The starting design is a nanobody modelled against UDP-N-acetylglucosamine kinase from Gammaproteobacteria. All structures and binding changes here are a computational model's predictions, and none is an experimental observation.

Target: MITVIAGVNGAGKSSVIGSWLRDNGGEYFNPDEATQRLRKQEATMSLDEANATAWQIGFDQLSKAIDEGASYTFETTLGGNSITNKLHESIEKGRQVSLFYCGLASVDLHVQRVAARVQRGGHDIPSEKIRQRFESSIANLVTLVPACYQVLVFDNSAPLRDDKPSPVKLLHLIEGQFRQAPSPDIPEWAKPIAGAALRRVYPDS

Starting binder: EVQLVESGGGLVQTGDSLRLSCAASGSTYTIYLMAWFRQAPGKQRELVARVFLDGSIKYADFAKVRFTISRDTAKQTVYLQMSSLRPEDTAVYYCAVLRGFKYYWGQGTQVTVSS

In silico complex, binder last:
Amino acid sequence: MITVIAGVNGAGKSSVIGSWLRDNGGEYFNPDEATQRLRKQEATMSLDEANATAWQIGFDQLSKAIDEGASYTFETTLGGNSITNKLHESIEKGRQVSLFYCGLASVDLHVQRVAARVQRGGHDIPSEKIRQRFESSIANLVTLVPACYQVLVFDNSAPLRDDKPSPVKLLHLIEGQFRQAPSPDIPEWAKPIAGAALRRVYPDS
Amino acid sequence: EVQLVESGGGLVQTGDSLRLSCAASGSTYTIYLMAWFRQAPGKQRELVARVFLDGSIKYADFAKVRFTISRDTAKQTVYLQMSSLRPEDTAVYYCAVLRGFKYYWGQGTQVTVSS
Repeated sequence: MITVIAGVNGAGKSSVIGSWLRDNGGEYFNPDEATQRLRKQEATMSLDEANATAWQIGFDQLSKAIDEGASYTFETTLGGNSITNKLHESIEKGRQVSLFYCGLASVDLHVQRVAARVQRGGHDIPSEKIRQRFESSIANLVTLVPACYQVLVFDNSAPLRDDKPSPVKLLHLIEGQFRQAPSPDIPEWAKPIAGAALRRVYPDS
Repeated sequence: EVQLVESGGGLVQTGDSLRLSCAASGSTYTIYLMAWFRQAPGKQRELVARVFLDGSIKYADFAKVRFTISRDTAKQTVYLQMSSLRPEDTAVYYCAVLRGFKYYWGQGTQVTVSS
């Protein structure tokens, strides 16, 4: 099983999904944690060098897990083509992919959430990368929905209450069947994903 | 379990050249970077140069003109060609490699440059 924790920067994918996995004794690869770990060990490594190295390590671990038939869980923005292409390759090799996607209603909300994180001591991401990833991650997810073993989609747009996220599950697809179908009032950002899921479940409709 | 074997140090005169070599053994896993550091007596260990898996290279400012780092990926070996050596280059030179998220360090090889 390849398990993907996906969402653009600021979506809260770590707090919604990542922390739950770790509280239940699970481990997963977090690229931002990997970058910080590299820079803590070697202070002369620039942010860009550490990001590139962390990305390559994570990609090679994914590739190795696919080749060996091993389980692997990792966090990604899903905004790039390399991870998406590797996940398609995994499916073509008969591997199961479970994808948990956490999204926000707008690019501006992603930018606001990242800015708030930076004020509390979190790391910064250029807003232009956030804008590009918003569109490309949804497009990439749409290509994966037809073949994933499991897809869960959350909206995490609601404000924090007592510093806790209040995510809303928008759909749950497992083995080509809905455990939770998208509602008619699904947020605009998620409509392409819901459309792909409906086409998979109801191909002649 | 990476083991690093450094060689090529010694006593030389100002203006001489030396080539340091470091072979990584005991690993079949990817080495994401290989580097040279140096530590003079009473000073902090400092980067000399490193080479990443993609071939990109970082030099310290003092090394940029006089030193050349190279990597033989098939042999998992990193080299440091040092030219126009000066007394200020006197230090223990350490090989370092990154495998996964762990740095591995050699025992060091002494380079001494007499005036």

Numbering is sequential along each chain, not by an antibody scheme. The binder sits across two target helices and the loop between them. In CDR1, Tyr32 lies against target Gln56, Ile57 and Asp60. In CDR2, Arg50 reaches target Thr44, Met45 and Glu49. In CDR3, Phe101 nestles around target Ala34 and Leu38, while Tyr103 covers target Gln41 and Glu42. Each variant is built on the incumbent, the best design so far.

The first variant has serine in place of Tyr29 in CDR1 and glutamate in place of Lys102 in CDR3. The old residues only graze target Lys64 and Gln41, respectively. Summary for this pair: predicted binding moves upward, and both swaps carry forward. Ser29 makes no lasting contact, while Glu102 forms a salt bridge with target Arg37. Reversing the charge beside that arginine plausibly helps, though neither swap is tested alone.

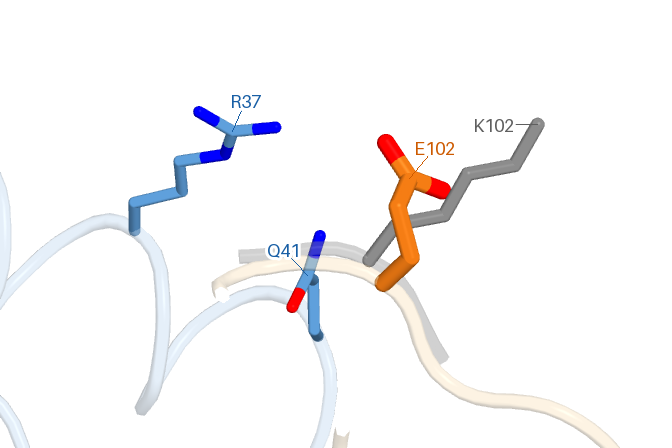
Glutamate in place of Lys102 near target Arg37 and Gln41, with the old side chain gray, the new one orange and target residues blue. Dashes in these pictures mark polar contacts in a single prediction; the description keeps to bonds found in a majority of the models.

Next come glutamate in place of Arg50 and threonine in place of Leu53, both in CDR2. In the incumbent, Arg50 pairs with target Glu42 and Glu49, hydrogen-bonds to Thr44 and rests on Met45. Leu53 touches target Gln56. The model flags this variant as probably far looser than the incumbent, which stays. Glu50 brings negative charge close to both target glutamates, the new threonine makes no stable contact, and the Glu102 salt bridge disappears. Binder Lys58 picks up target Thr44 and Glu49, apparently too little to offset the likely repulsion.

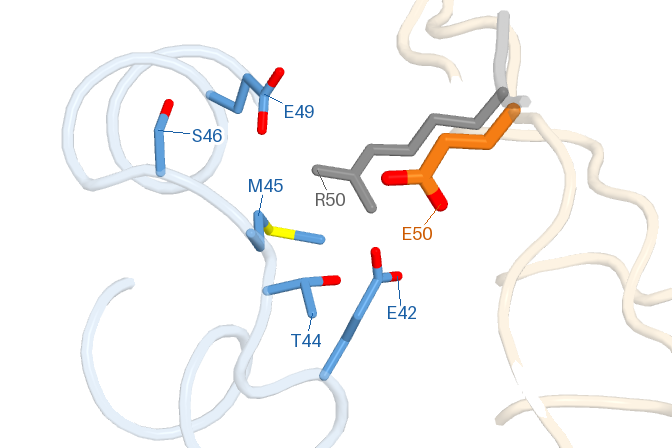
Glutamate in place of Arg50, with target Glu42, Thr44, Met45, Ser46 and Glu49.

The next swap is proline in place of Tyr32, whose ring lies on target Gln56, Ile57 and Asp60 and which hydrogen-bonds to that aspartate. The binder carrying it is predicted to underperform the incumbent badly and is dropped. The model cannot place it reliably. Proline removes both ring and hydroxyl, and may also distort CDR1.

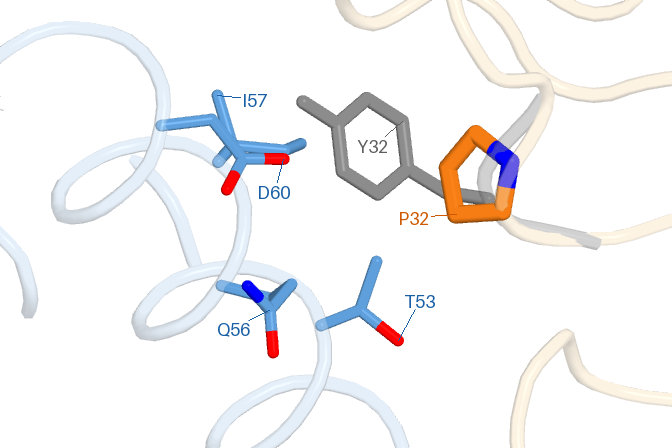
Proline in place of Tyr32, overlaid on the incumbent's pose beside target Thr53, Gln56, Ile57 and Asp60.

Four swaps follow: phenylalanine in place of Tyr32, aspartate in place of Arg50, proline in place of Phe52 and methionine in place of Leu98. The first two old residues hold the contacts just described, Phe52 rests on target Glu49, and Leu98 meets target Leu38. Introducing the set sharply lowers predicted affinity, so none is kept. No dependable pose emerges. Another acid facing the target's glutamates is one suspect, and a proline that could strain CDR2 is another.

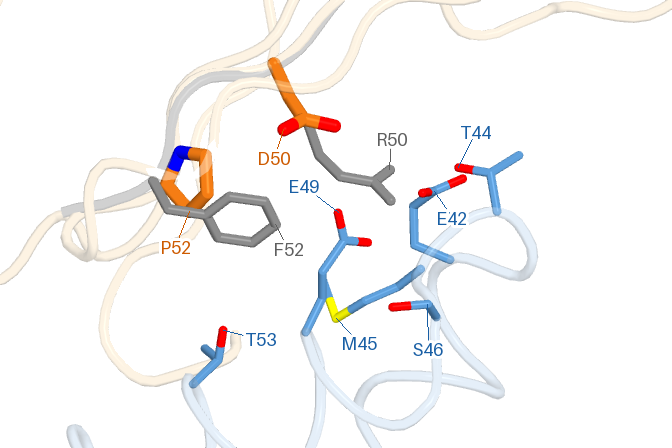
Aspartate in place of Arg50 and proline in place of Phe52, overlaid on the incumbent's pose near target Glu42, Thr44, Met45 and Glu49.

Isoleucine in place of Tyr103 changes the CDR3 residue covering target Gln41 and Glu42. In summary, computed binding moves steeply downward, and tyrosine stays. Ile103 touches the same residues, while binder Arg50 slips off target Met45. These contacts hardly explain so large a drop. A branched side chain may cover this polar surface less well than a flat ring.

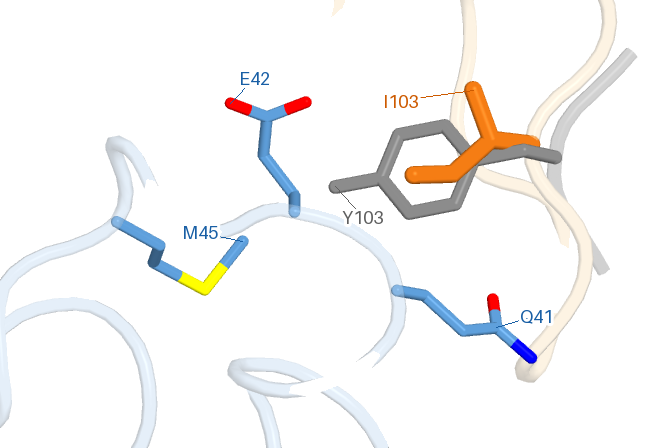
Isoleucine in place of Tyr103, with target Gln41, Glu42 and Met45.

Another variant puts alanine in place of Tyr32, the ring by target Asp60, and proline in place of Leu33, which just brushes target Met45. It is flagged as probably much looser in the model and is set aside. Its position on the target is uncertain. Lost ring packing and a constrained backbone could each contribute.

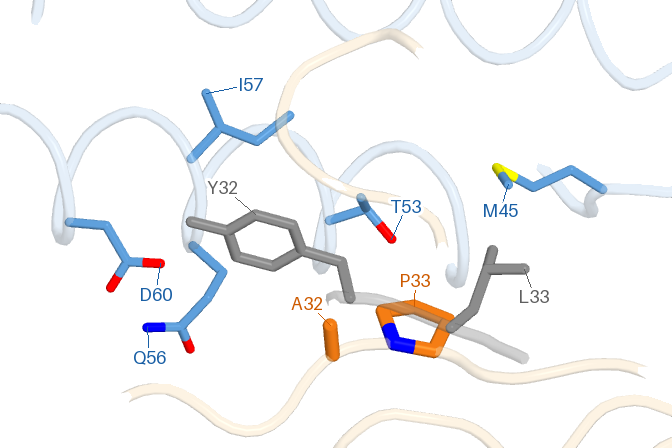
Alanine in place of Tyr32 and proline in place of Leu33, near target Met45, Thr53, Gln56, Ile57 and Asp60.

Leucine in place of Phe101 alters the residue that contacts target Phe29, Ala34, Arg37, Leu38 and Ile57, with a backbone hydrogen bond to Gln41. This binder outperforms the incumbent in predicted binding and replaces it. Leu101 keeps all of these except target Phe29. Binder Tyr103 gains a backbone hydrogen bond to target Gln41, while Leu53 eases away from target Gln56. The smaller, still hydrophobic side chain may let CDR3 settle more comfortably against the helix.

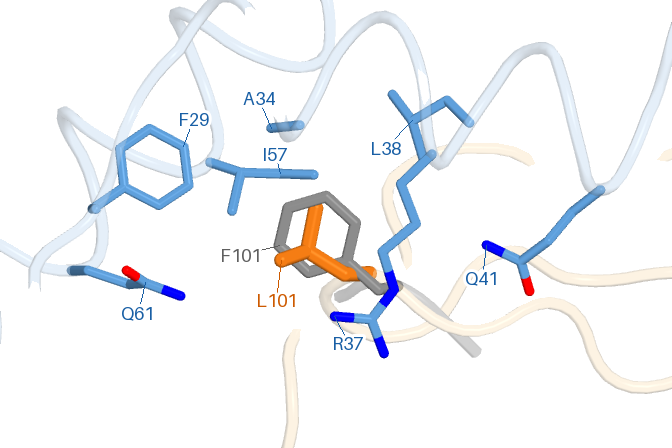
Leucine in place of Phe101 among target Phe29, Ala34, Arg37, Leu38, Gln41 and Ile57.

The following variant has leucine in place of Ile31, leucine in place of Phe52, tyrosine in place of Leu53 and serine in place of Asp54. Phe52 lies on target Glu49, Leu53 now only skims target Gln56, and the other two make no consistent contact. Introducing these swaps raises predicted affinity, and all four enter the incumbent. Leu52 spans target Met45 and Glu49, and Tyr53 rests against target Gln56, while Leu31 and Ser54 stay unengaged.

Elsewhere, binder Arg45 pairs with target Glu42 as Arg50 releases it, binder Ser56 hydrogen-bonds to target Glu49, and Tyr32 shifts its packing from target Asp60 to Thr53. Arg50 also gives up a hydrogen bond to target Thr44 but keeps its hold on that residue's backbone. A better-seated CDR2 is a reasonable inference, but no single swap can be credited.

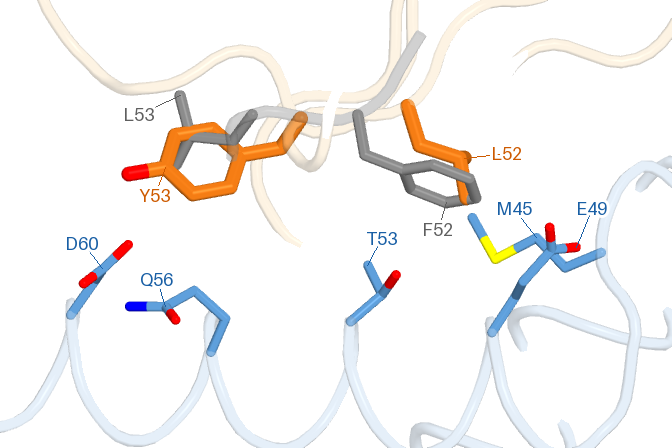
Leucine in place of Phe52 and tyrosine in place of Leu53, with target Met45, Glu49, Thr53, Gln56 and Asp60.

Phenylalanine in place of Tyr32 now appears alone. The tyrosine lies on target Thr53, Gln56 and Ile57 and hydrogen-bonds to Asp60. The summary direction for predicted binding is downward, so Tyr32 remains. Phe32 preserves the packing but cannot make the hydrogen bond. Binder Thr30 takes up target Asp60, while Arg45, Leu98 and Tyr103 each lose contact with part of the target. The hydroxyl seems to help set how the whole binder sits.

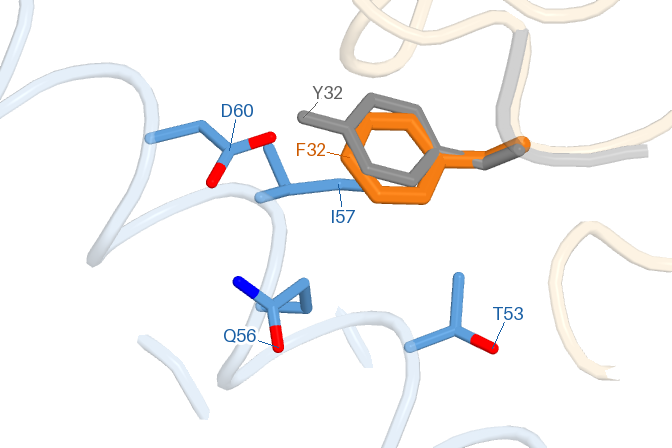
Phenylalanine in place of Tyr32, with target Thr53, Gln56, Ile57 and Asp60.

Next are asparagine in place of Tyr53, which touches target Gln56, and phenylalanine in place of Tyr103, which covers target Gln41 and Glu42 and now hydrogen-bonds to Thr44. The model flags the pair as probably looser, and the incumbent holds. Asn53 finds no stable partner, and Phe103 retains only target Gln41. Binder Arg45 and Trp105 both leave target Glu42. Reduced packing and the missing hydroxyl probably outweigh the contacts gained elsewhere.

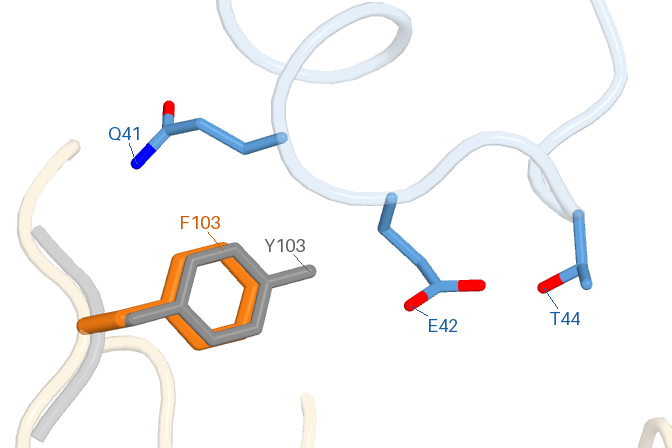
Phenylalanine in place of Tyr103, with target Gln41, Glu42 and Thr44.

Lysine in place of Arg50 comes with phenylalanine in place of Leu101. Arg50 holds target Glu49 and the Thr44 backbone, and Leu101 sits against target Ala34, Arg37 and Leu38. This binder is predicted to fall far short of the incumbent and is discarded. Lys50 keeps the arginine's links, and Phe101 also reaches target Phe29 and Ile57. However, binder Arg45, Leu52 and Ser56 lose target Glu42, Met45 and Glu49, respectively. The result agrees with the earlier preference for Leu101, though the lysine's share is unknown.

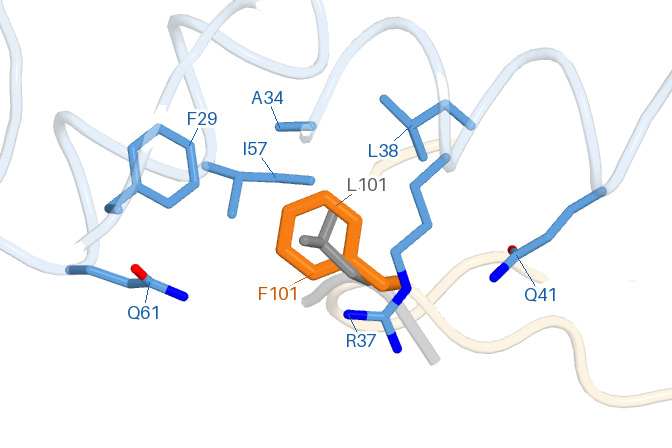
Phenylalanine in place of Leu101 among target Phe29, Ala34, Arg37, Leu38, Gln41 and Ile57.

The next set is isoleucine in place of Thr28, proline in place of Leu33, leucine in place of Tyr53 and arginine in place of Tyr103. Thr28 has no steady partner, Leu33 now rests on target Thr44, Tyr53 meets target Gln56, and Tyr103 engages target Gln41, Glu42 and Thr44. Introducing them greatly lowers computed affinity, and none carries forward. The model finds no convincing placement. Proline in CDR1 and loss of the CDR3 ring are both plausible causes.

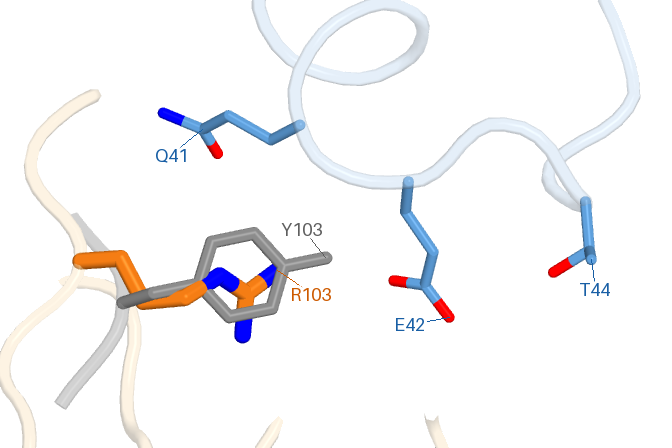
Arginine in place of Tyr103, with target Gln41, Glu42 and Thr44.

Another variant carries asparagine in place of Ser29, tryptophan in place of Tyr32, isoleucine in place of Leu52 and aspartate in place of Ser56. Ser29 grazes target Lys64, Tyr32 lies along the helix bearing target Asp60, Leu52 spans target Met45 and Glu49, and Ser56 bonds to that glutamate. Overall, predicted binding moves far downward, leaving the incumbent unchanged. Asn29 still only grazes the lysine, and Trp32 packs without the hydrogen bond. Ile52 scarcely reaches target Glu49, and Asp56 loses it, perhaps through repulsion. Links to target Glu42 also fall away, so the cost is probably shared.

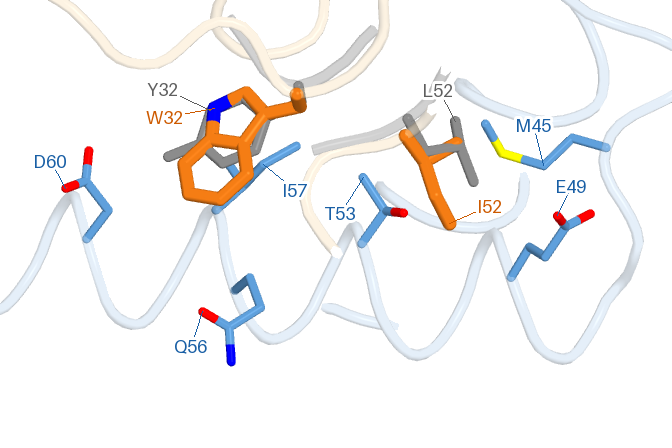
Tryptophan in place of Tyr32 and isoleucine in place of Leu52, with target Met45, Glu49, Thr53, Gln56, Ile57 and Asp60.

Then come glutamine in place of Ser29, asparagine in place of Leu33, tyrosine in place of Ser56 and aspartate in place of Leu101. The old residues meet, in order, target Lys64 (faintly), Thr44, Glu49 and the patch around Leu38. The model flags this variant as probably far looser, and it is dropped. No trustworthy pose results. Burying a charge in the largely hydrophobic patch is a likely liability, though it is not isolated.

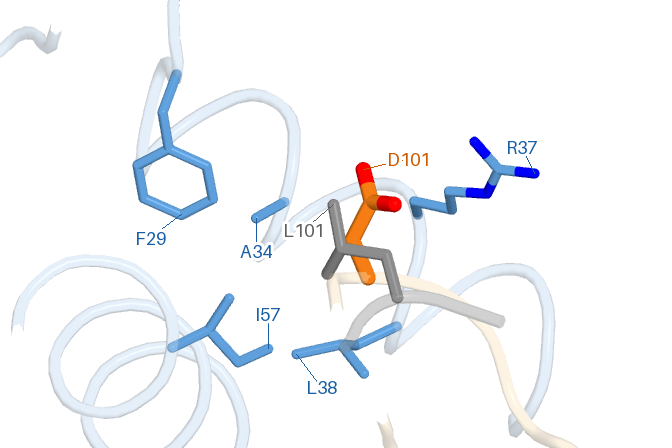
Aspartate in place of Leu101 among target Phe29, Ala34, Arg37, Leu38 and Ile57.

Alanine in place of Ser29 changes a residue that just brushes target Lys64. The binder carrying it roughly matches the incumbent in predicted binding, so serine stays. Ala29 has no lasting contact, suggesting that the serine hydroxyl adds little at this edge.

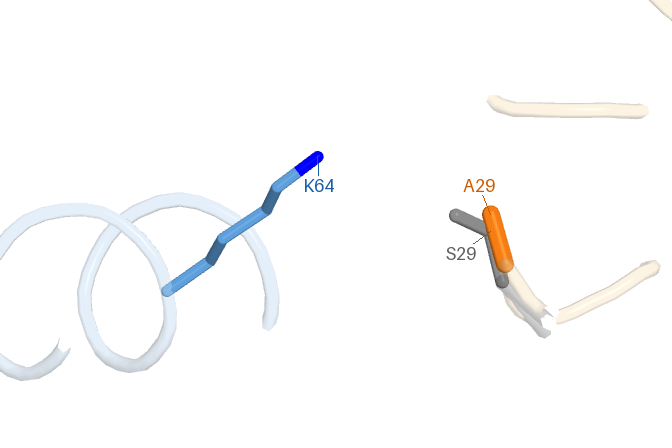
Alanine in place of Ser29 near target Lys64.

The best design overall carries Ser29, Leu31, Leu52, Tyr53, Ser54, Leu101 and Glu102. It is predicted to bind far better than the start, with a confidently modelled interface.

Final binder: EVQLVESGGGLVQTGDSLRLSCAASGSTSTLYLMAWFRQAPGKQRELVARVLYSGSIKYADFAKVRFTISRDTAKQTVYLQMSSLRPEDTAVYYCAVLRGLEYYWGQGTQVTVSS

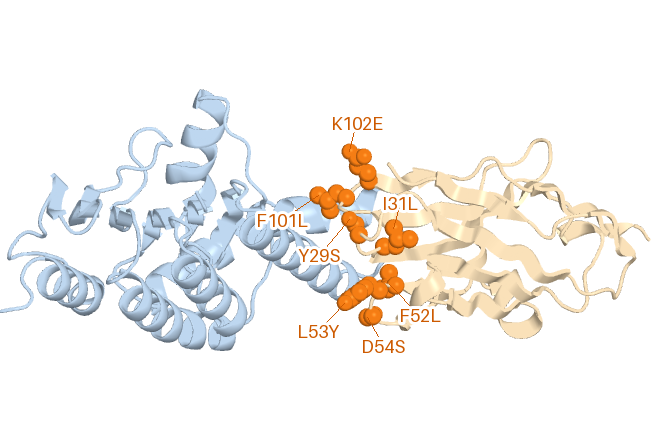
The whole final complex, with the target pale blue, the binder pale orange and side chains that differ from the start as orange spheres.

Against this target, the predictions favor a tyrosine at binder position 32, with its ring on the helix and its hydroxyl at target Asp60. They favor leucine over phenylalanine at 101, beside target Ala34 and Leu38, and tyrosine at 103, across target Gln41, Glu42 and Thr44. Target Glu42 and Glu49 appear to suit positive or hydrogen-bonding partners, here binder Arg45, Arg50 and Ser56. Leu52 and Tyr53 supply CDR2 packing, though their support comes from combined swaps. The same caveat applies to Glu102, whose salt bridge is not among the final steady contacts.

The predictions argue against losing either tyrosine at 32 or 103 and against proline at 32. From combined swaps, they also disfavor proline at 33 or 52, acids at 50 or 56, and aspartate at 101.